# Reshaping an antibody Fv against a putative quinol monooxygenase

The target, a putative quinol monooxygenase from Actinomycetes: MPELAIWATLKVLPGQQEAAEKFFAFSREVLDSEPGTTSFFAVKIDDETYGIFDTFTDEEALKAHIDGPSGKEAVAGRVGTIFVGPPVITNSVVIERGSEGLRS

The starting Fv: VH: QVQLQESGPGLVAPSQSLSITCTVSGFLMFFYVLNWVRQPPGKGLEWLGMIDIEEDASYNSALKSRLSISKDNSKSQVFLKMNSLHTDDTARYYCARLYDASLDYWGQGTTVTVSS VL: DIVLTQSPASLSASVGETVTITCRASGNVEQSLAWYQQKQGKSPQLLVYYASKLADGVPSRFSGSGSGTQYSLKINSLQPDDFGSYYCQHVRPNTITFGGGTKLEIK

A model of the two together, with the target as the first chain:
């Protein structure tokens, strides 16, 4: 079964960049309870926009993440205080992956 | 299955302190902003404050010197403390969850009467 | 801080009528406006969020509209259960603001 992925972009309210980054750091910690989530990347695109890239073992894992404690409902809990609105989400399939992280 | 429940003292004397606990269930409290709102008898809603993921609280500026909000994520509880009570602080006190820039779930509220 | 001014403060109407309640913001709230219904002795209940989206379980005879600083809640074909108080609300990162309320009474 191919590995699945989510691309998500999130708009952040002015002055809330630090809060957004802490939200994503805690979300990563919660992923310890989601064995089907295989990778998590939170990136800053610009001062207003962040990106999330997650990968999953299968469709069941993807659904468990979206419906889980750090998924879409968690973001909705911070709309108005951290985020401007809900994430823009695109589902995808991983066709190529490196076996290790970046060289230091 | 989202529920919020306030528990408070009922009757309190002027100049004393008020402590109210909101216990929540059905969601992971860390990801949500919890709010305290009160309503004096026959009057409108007055926002008191909120608490975020860093346990930093924000308060109604008119009341800030007398308010303290804290939480315990492991117990799913949010706490409101108000010092130096006046009879004007008589109200029904609610906790409410922020979701999609709105308060989608409210507790049933607890009435606090400040009287000699 | 944003100030929300509701009008009217009170309103009498009959079952079957259509009413409109307004909320004016002191600055652009960019569709981030919610409406609540509060029946006597009960907690407030969310009706509308994002200016025009109905909360789950809210009848379609309720509708919200507006943009910028001007927002409205419309109730078509009033039912007996619709009488009570209505509040608008806006949120900022560290503040929630409510309107002063509109009391809707049966005529």
């Amino acid at each position: 079964m191919p590995e699945l992925a989510i691309w998500a972009t999130l708009k952040v309210l002015p002055g809330q960049q630090e809060a957004a980054e802490k939200f994503f750091a805690f979300s990563r910690e919660v992923l310890d309870s989601e064995p089907g989530t295989t990778s998590f990347f939170a990136v800053k695109i610009d001062d207003e926009t962040y990106g999330i890239f997650d990968t999953f073992t299968d469709e069941e894992a993807l659904k468990a993440h979206i419906d889980g404690p750090s998924g879409k409902e968690a973001v909705a809990g911070r709309v108005g205080t951290i985020f401007v609105g809900p994430p823009v989400i695109t589902n995808s399939v991983v066709i190529e992956r490196g076996s290790e992280g970046l060289r230091s | 299955q989202v529920q919020l429940q306030e528990s408070g003292p009922g009757l309190v004397a002027p100049s004393q302190s008020l402590s109210i606990t909101c216990t929540v269930s059905g969601f992971l409290m860390f990801f949500y902003v919890l709010n305290w709102v009160r309503q004096p008898p026959g009057k409108g809603l007055e926002w008191l404050g909120m608490i975020d993921i860093e346990e930093d609280a924000s308060y109604n500026s008119a009341l800030k010197s007398r308010l303290s909000i804290s939480k315990d994520n492991s117990k799913s509880q949010v706490f409101l403390k108000m010092n130096s009570l006046h009879t004007d602080d008589t109200a029904r006190y609610y906790c409410a969850r922020l979701y999609d820039a709105s308060l989608d779930y409210w507790g049933q509220g607890t009435t606090v009467t400040v009287s000699s | 801080d944003i100030v929300l001014t509701q009008s009217p403060a009170s309103l009498s109407a009959s079952v079957g009528e259509t009413v409109t309640i307004t909320c004016r913001a002191s600055g652009n709230v960019e569709q981030s406006l919610a409406w609540y219904q509060q029946k006597q002795g009960k907690s407030p209940q969310l009706l509308v969020y994002y200016a025009s989206k109905l909360a789950d379980g809210v009848p379609s005879r309720f509708s919200g509209s507006g943009s910028g600083t001007q927002y409205s809640l419309k109730i078509n074909s009033l039912q007996p259960d619709d009488f009570g108080s209505y509040y608008c609300q806006h949120v900022r990162p560290n503040t929630i603001t409510f309107g002063g309320g509109t009391k809707l009474e049966i005529k």

The Fv sits against two helical stretches of the target, one carrying Lys22, Phe23 and Phe26, the other Glu73 through Arg78. Nearby loops contribute Gln16, Pro69, Val79, Gly80 and Thr81. Antibody residues are labeled VH or VL and numbered sequentially along each chain; unlabeled residues belong to the target.

All structures here are models, and every effect on binding is a computed estimate that no experiment has tested. Each variant is built on and compared with the incumbent, the best design so far.

1. VH Tyr99 to Trp is paired with VL Tyr50 to Leu. The VH tyrosine hydrogen-bonds to Glu73 and touches Ala76, while the VL tyrosine rests on Val79. The variant ranks far lower, with no reliable binding pose. Losing the hydroxyl near Glu73 may matter, but either replacement could be responsible.

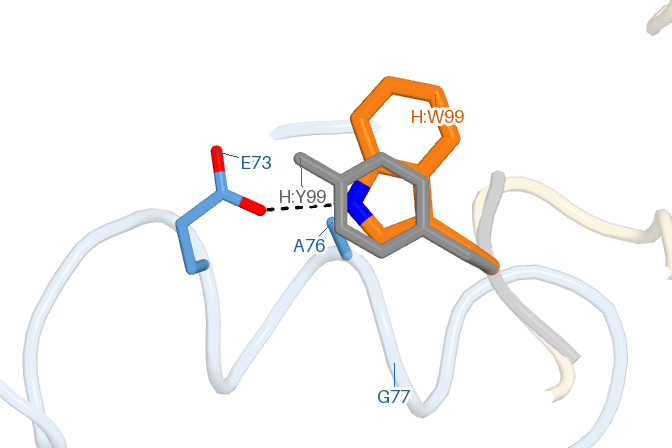
VH Tyr99 to Trp beside Glu73, Ala76 and Gly77, with the old side chain gray, the new one orange and target residues blue. Here and below, any dashes link polar atoms that lie close in one sampled model; the description keeps to bonds found in a majority of the models.

2. Next come VH Ile53 to Tyr and VL Pro93 to Lys. The isoleucine meets Lys22, Phe23 and Arg78, and the proline meets Gln16 and Thr81. Predicted affinity is much lower. The model cannot place the Fv with confidence, so no contacts explain why.

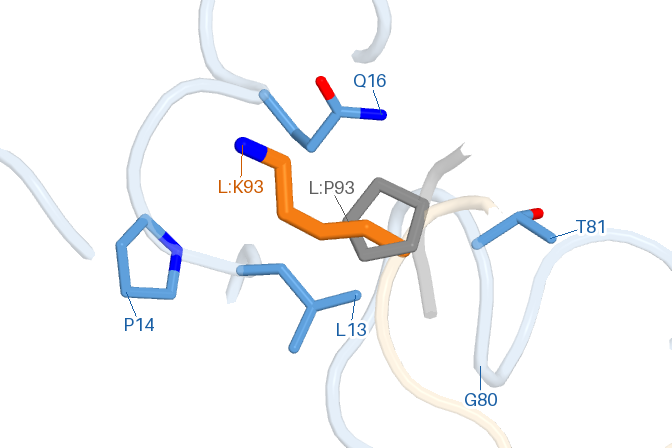
VL Pro93 to Lys near Leu13, Pro14, Gln16 and Gly80.

3. VH Ala101 to Thr and VL Tyr50 to Ile change two residues that touch Val79, the alanine also through a backbone hydrogen bond. The calculation strongly disfavors the pair and leaves the pose uncertain. Two side chains that branch close to the backbone may fit poorly around that valine.

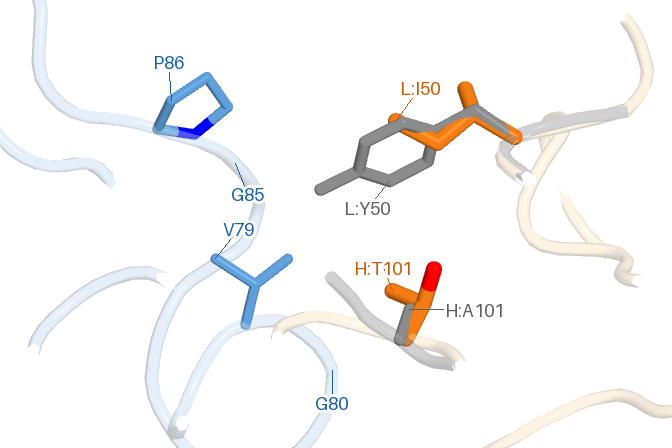
VH Ala101 to Thr and VL Tyr50 to Ile around Val79, with the variant laid onto the incumbent's pose.

4. This variant combines VH Asp100 to Trp, VL Tyr50 to Phe and VL Val91 to Asn. The originals form a backbone hydrogen bond with Ala76, touch Val79 and touch Gly80, respectively. It comes out far behind in the prediction, without a dependable pose. Tryptophan is a drastic change in size and charge, though its effect is not isolated.

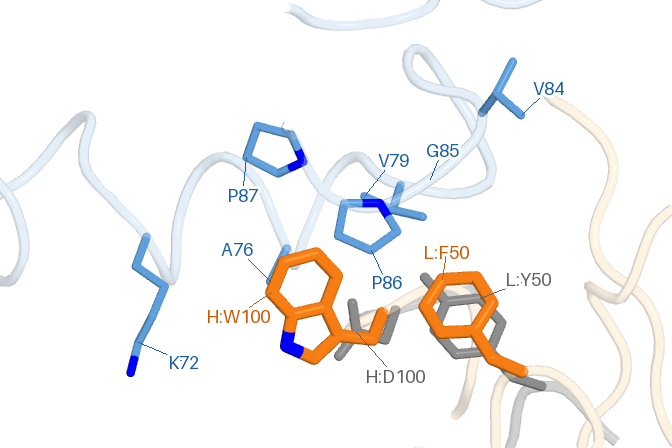
VH Asp100 to Trp and VL Tyr50 to Phe near Ala76, Val79 and Pro86.

5. VH Ile53 to Leu, VL Tyr50 to Gly and VL Pro93 to Leu alter the contacts with Lys22, Phe23 and Arg78, with Val79, and with Gln16 and Thr81. The set is computed to be highly unfavorable, and no trustworthy pose emerges. Glycine leaves no side chain to cover Val79, one plausible cost.

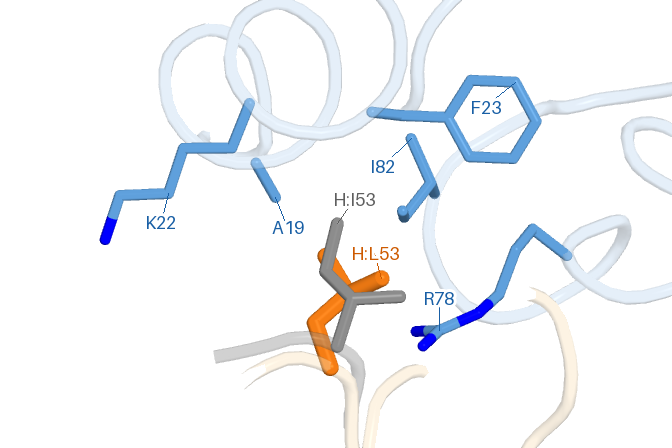
VH Ile53 to Leu beside Lys22, Phe23 and Arg78.

6. The replacements are VH Phe31 to Val, VH Met50 to Tyr and VH Glu54 to Gln. The phenylalanine nestles among Phe23, Phe26, Val30 and Pro69, the methionine grazes Thr81, and the glutamate forms a salt bridge with Lys22. The variant ranks much lower, its placement unresolved. Shrinking a hydrophobic anchor while neutralizing a charge pair may give up too much.

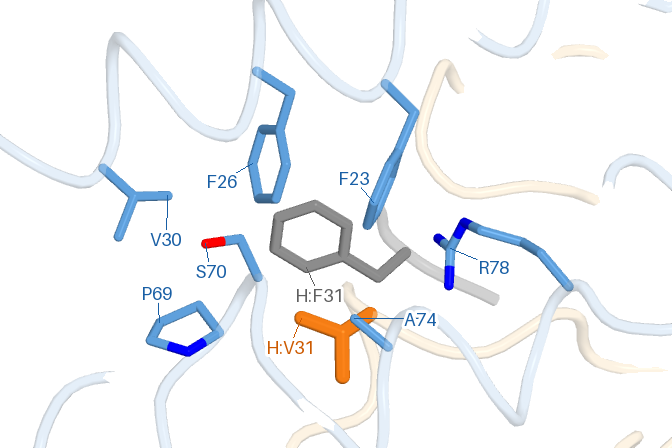
VH Phe31 to Val among Phe23, Phe26, Val30 and Pro69.

7. VH Phe31 to Ile revisits that hydrophobic patch, along with VL Arg92 to Tyr, where the arginine only brushes Gly80 and Thr81. Predicted affinity is higher, and this becomes the incumbent. VH Ile31 touches less of the target, but keeps Pro69 and a backbone hydrogen bond to Arg78; VL Tyr92 remains peripheral. VH Asp52 gains a salt bridge with Arg78, and VH Tyr32 shifts its hydrogen bond from Glu73's backbone to its side chain. The benefit may lie in this resettling.

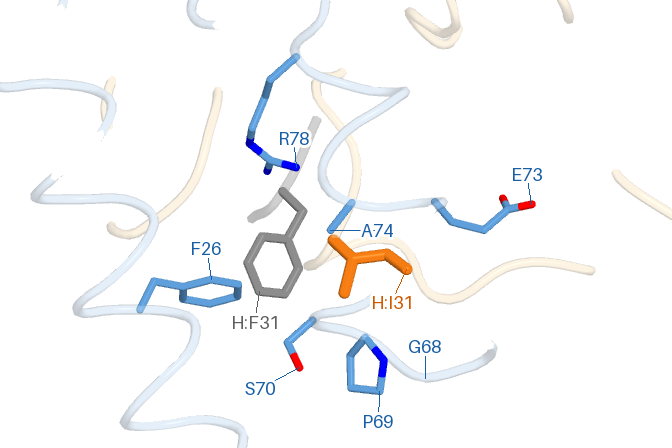
VH Phe31 to Ile near Phe26, Pro69, Ala74 and Arg78.

8. VH Ile31 to Leu accompanies VH Leu98 to Val. The isoleucine holds Pro69 and Arg78, while VH Leu98 skims Gly77 and Thr81. The pair falls far behind in the prediction and yields no convincing pose. Both replacements merely adjust aliphatic shape, so the fit may be sensitive to branching.

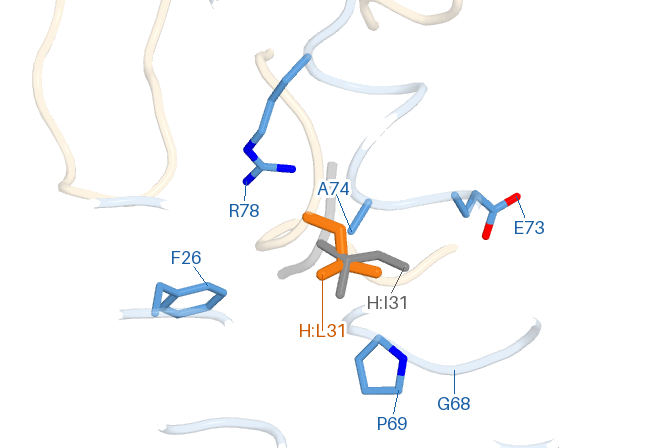
VH Ile31 to Leu near Pro69, Ala74 and Arg78.

9. VH Leu98 to Asn changes that same light contact, and VL Pro93 to Tyr changes a residue now lying against Leu13 and Gln16. The variant is heavily disfavored by the calculation. With the pose in doubt, the cause stays open.

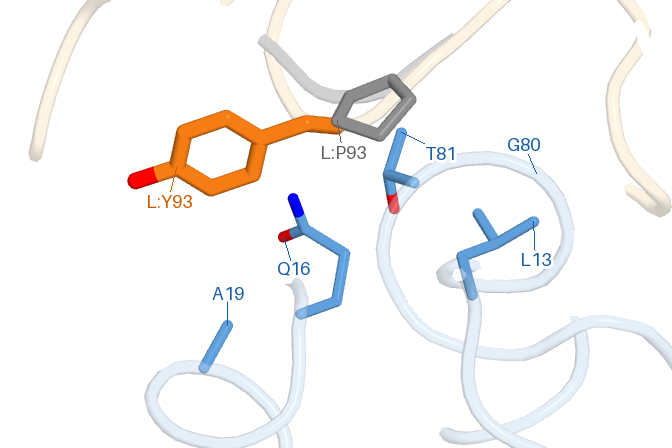
VL Pro93 to Tyr beside Leu13, Gln16 and Thr81.

10. VH Val33 to Ile and VH Ala101 to Val enlarge residues touching Arg78 and Val79, respectively. The variant ranks lower. Both contacts survive and VH Ile33 also reaches Thr81, but VH Glu54 loses its salt bridge with Lys22 and VH Tyr99 its hydrogen bond to Glu73. The added bulk may nudge the Fv away from those polar partners.

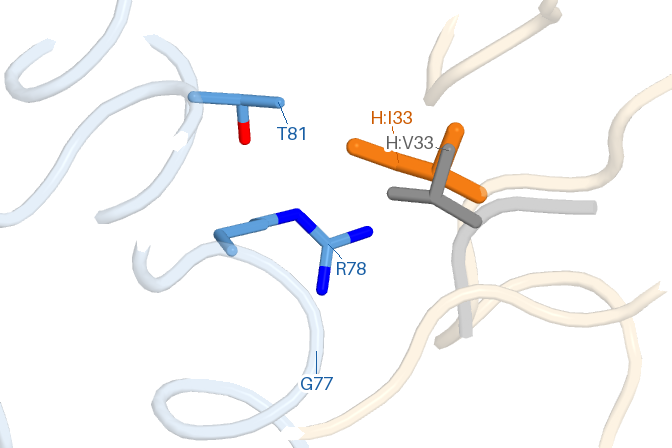
VH Val33 to Ile by Gly77, Arg78 and Thr81.

11. VH Tyr32 to Asn comes with VL Ser32 to Tyr. The tyrosine hydrogen-bonds to Glu73; the serine has no consistent target contact. The pair is computed to be favorable and becomes the incumbent. VL Tyr32 reaches Gly80 and Val84, hydrogen-bonding to the latter's backbone. VH Asn32 keeps a bond to Glu73, and VH Arg97 gains a salt bridge there as VH Tyr99 lets go. Both the new loop contact and the charge pairing plausibly help.

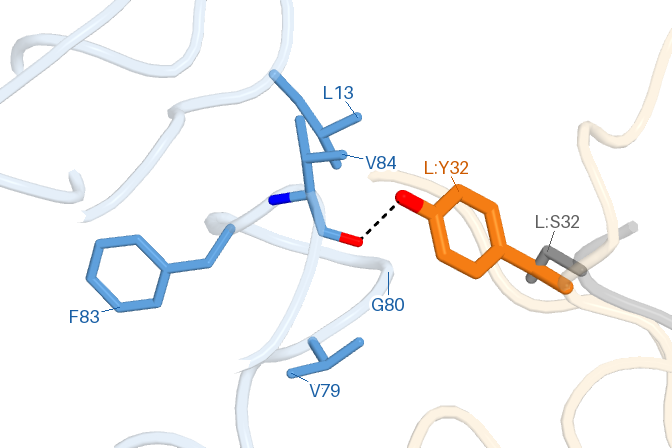
VL Ser32 to Tyr near Gly80, Phe83 and Val84.

12. VH Leu28 to Gly and VH Ile31 to Leu replace two residues touching Pro69, the isoleucine also meeting Ala74. Predicted affinity is far lower. The glycine makes no lasting contact, VH Leu31 shifts toward Phe26, Val30 and Ser70, and VH Asn32 loses Glu73. Uncovering Pro69 and weakening the hold on Glu73 probably outweigh the new packing.

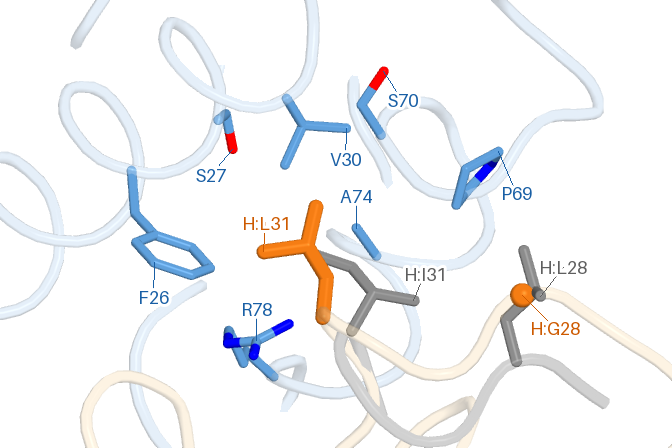
VH Ile31 to Leu and VH Leu28 to Gly around Phe26, Val30 and Pro69.

13. VH Ile53 to Tyr and VL Pro93 to Lys return, now with VH Glu54 to Asp. Here the isoleucine touches Lys22 and Phe26, the proline touches Leu13 and Gln16, and the glutamate touches Lys22 but lies near the like-charged Glu29. The trio comes out ahead in the prediction and takes over as incumbent. VH Tyr53 meets Phe23 and Phe26, and the shorter VH Asp54 forms a salt bridge with Lys22, apparently clear of Glu29. VL Lys93 keeps the proline's contacts and bonds to the backbones of Pro14 and Gly80, the latter presumably through the backbone NH that proline lacks. The contrast with variant 2 could reflect the aspartate, the intervening replacements, or both.

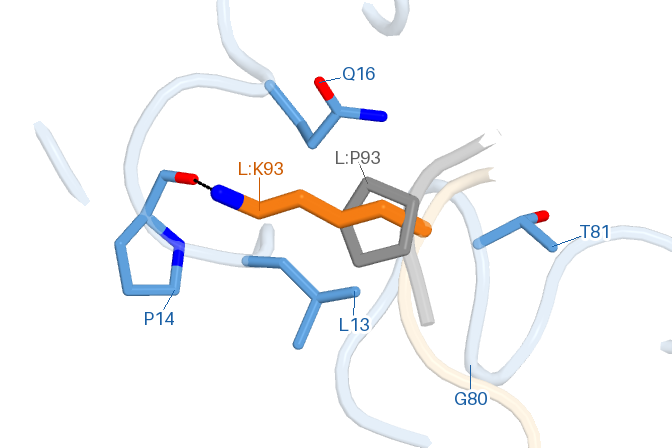
VL Pro93 to Lys among Leu13, Pro14, Gln16 and Gly80.

14. VH Phe30 to Ile replaces a ring spanning Phe26, Val30 and Pro69, while VH Met50 to Gln alters a marginal contact with Thr81. The calculation disfavors this variant. The glutamine stays marginal, VH Ile30 reaches only Phe26, and VH Ile31 loses Phe23 and Ala74. Thinner hydrophobic coverage is the likely cost.

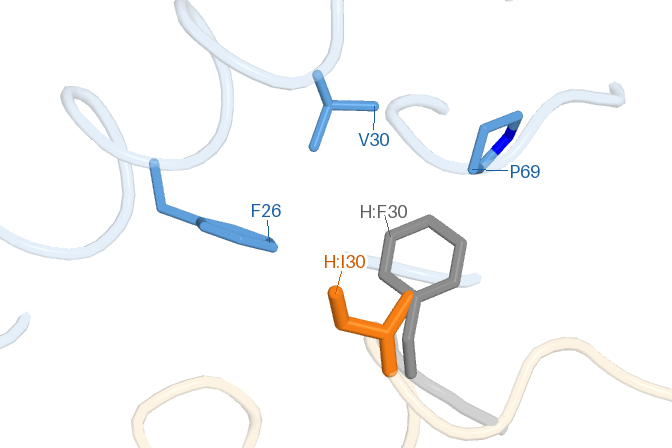
VH Phe30 to Ile facing Phe26, Val30 and Pro69.

15. VH Asn32 to Leu and VH Arg97 to Asn replace Glu73's polar partners, and VH Tyr53 to Pro replaces the ring against Phe23 and Phe26. The result ranks far lower. Neither new residue at VH 32 or 97 engages the target, the proline keeps only Phe26, and VH Ile31 loses its bond to Arg78. VH Tyr99 bonds to Glu73 again, seemingly too little to compensate.

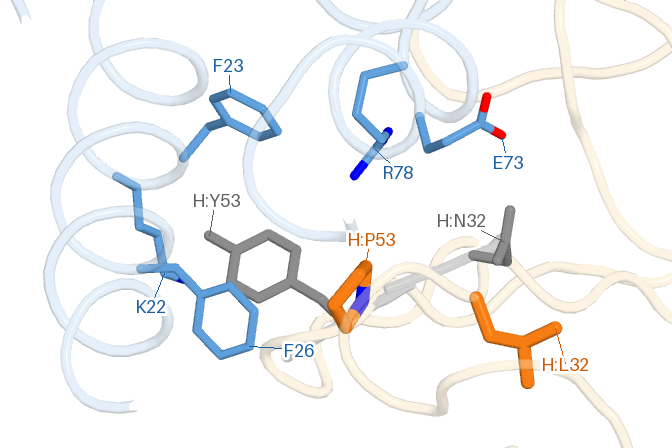
VH Tyr53 to Pro and VH Asn32 to Leu near Phe23, Phe26 and Glu73.

16. VH Asn32 to Trp and VL Tyr32 to Val change the residues bonded to Glu73 and to Val84's backbone. Predicted affinity is lower. The tryptophan lies against Glu73 and Gly77 without hydrogen-bonding, and VH Arg97's salt bridge disappears. The valine loses touch with the target, probably because it is too short.

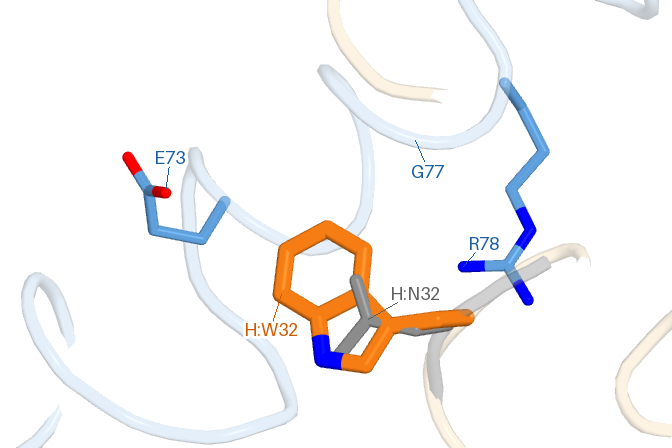
VH Asn32 to Trp beside Glu73, Gly77 and Arg78.

17. VH Tyr53 to Ile, VH Asp54 to Gln and VL Tyr32 to His alter the contacts with Phe23 and Phe26, with Lys22, and with Gly80 and Val84. The combination is computed to be strongly unfavorable. Histidine preserves the Val84 bond but misses Gly80, isoleucine misses Phe23, and neutral glutamine hardly reaches Lys22. Although VH Asp56 picks up that lysine, the losses apparently dominate.

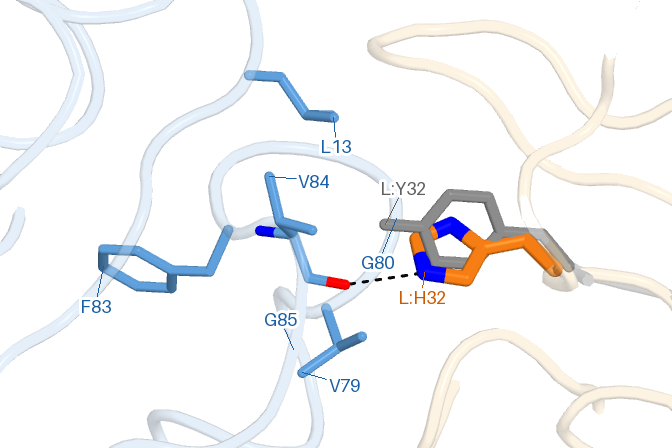
VL Tyr32 to His near Val79, Gly80 and Val84.

18. VH Ile31 to Arg is paired with VL Tyr92 to Gln. The isoleucine now contacts Phe23, Phe26, Pro69, Glu73 and Ala74, and the tyrosine touches Leu13. The variant comes out far behind in the prediction. The arginine bonds to the backbones of Asp67 and Gly68 but leaves the phenylalanines and Pro69, the glutamine leaves Leu13, and VH Asn32 and VH Arg97 both release Glu73. The new hydrogen bonds seem a poor trade.

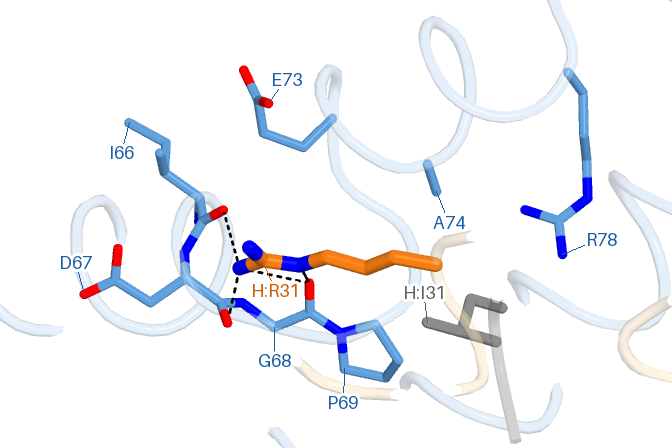
VH Ile31 to Arg near Asp67, Gly68, Glu73 and Ala74.

The best design overall is variant 13: VH: QVQLQESGPGLVAPSQSLSITCTVSGFLMFINVLNWVRQPPGKGLEWLGMIDYDEDASYNSALKSRLSISKDNSKSQVFLKMNSLHTDDTARYYCARLYDASLDYWGQGTTVTVSS VL: DIVLTQSPASLSASVGETVTITCRASGNVEQYLAWYQQKQGKSPQLLVYYASKLADGVPSRFSGSGSGTQYSLKINSLQPDDFGSYYCQHVYKNTITFGGGTKLEIK

It ranks far higher than the start and has a confidently predicted interface. It carries VH Ile31, Asn32, Tyr53 and Asp54, plus VL Tyr32, Tyr92 and Lys93. These arrived in groups, so none earns the credit alone.

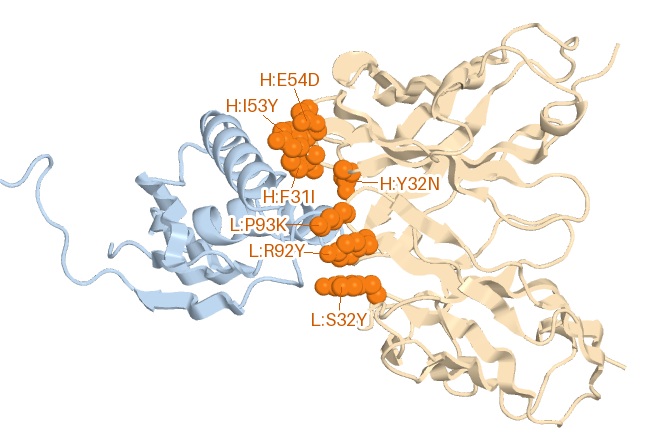
The final complex, with the target pale blue, the Fv pale orange and side chains that differ from the start as orange spheres.

For this target, the predictions favor hydrophobic cover over Phe23, Phe26, Val30 and Pro69, supplied by VH Leu28, Phe30, Ile31 and Tyr53. Around that patch they favor matched polar partners: acidic VH Asp52 and Asp54 for Arg78 and Lys22, and VH Asn32 with basic VH Arg97 for Glu73. On the light chain, they favor side chains long enough to reach the target's loops: VL Tyr32 for Gly80 and Val84, VL Tyr92 for Leu13, and VL Lys93 for Gln16 and the backbone at Pro14.

The calculations argue against leucine, valine or arginine at VH 31, a neutral residue at VH 54, and extra bulk at VH 99 to 101, which line Ala76 and Val79. Every variant replacing VL Tyr50 also ranks far lower. Each of these warnings comes from combined replacements, and a pair that is disfavored in one background can belong to a favored design in another.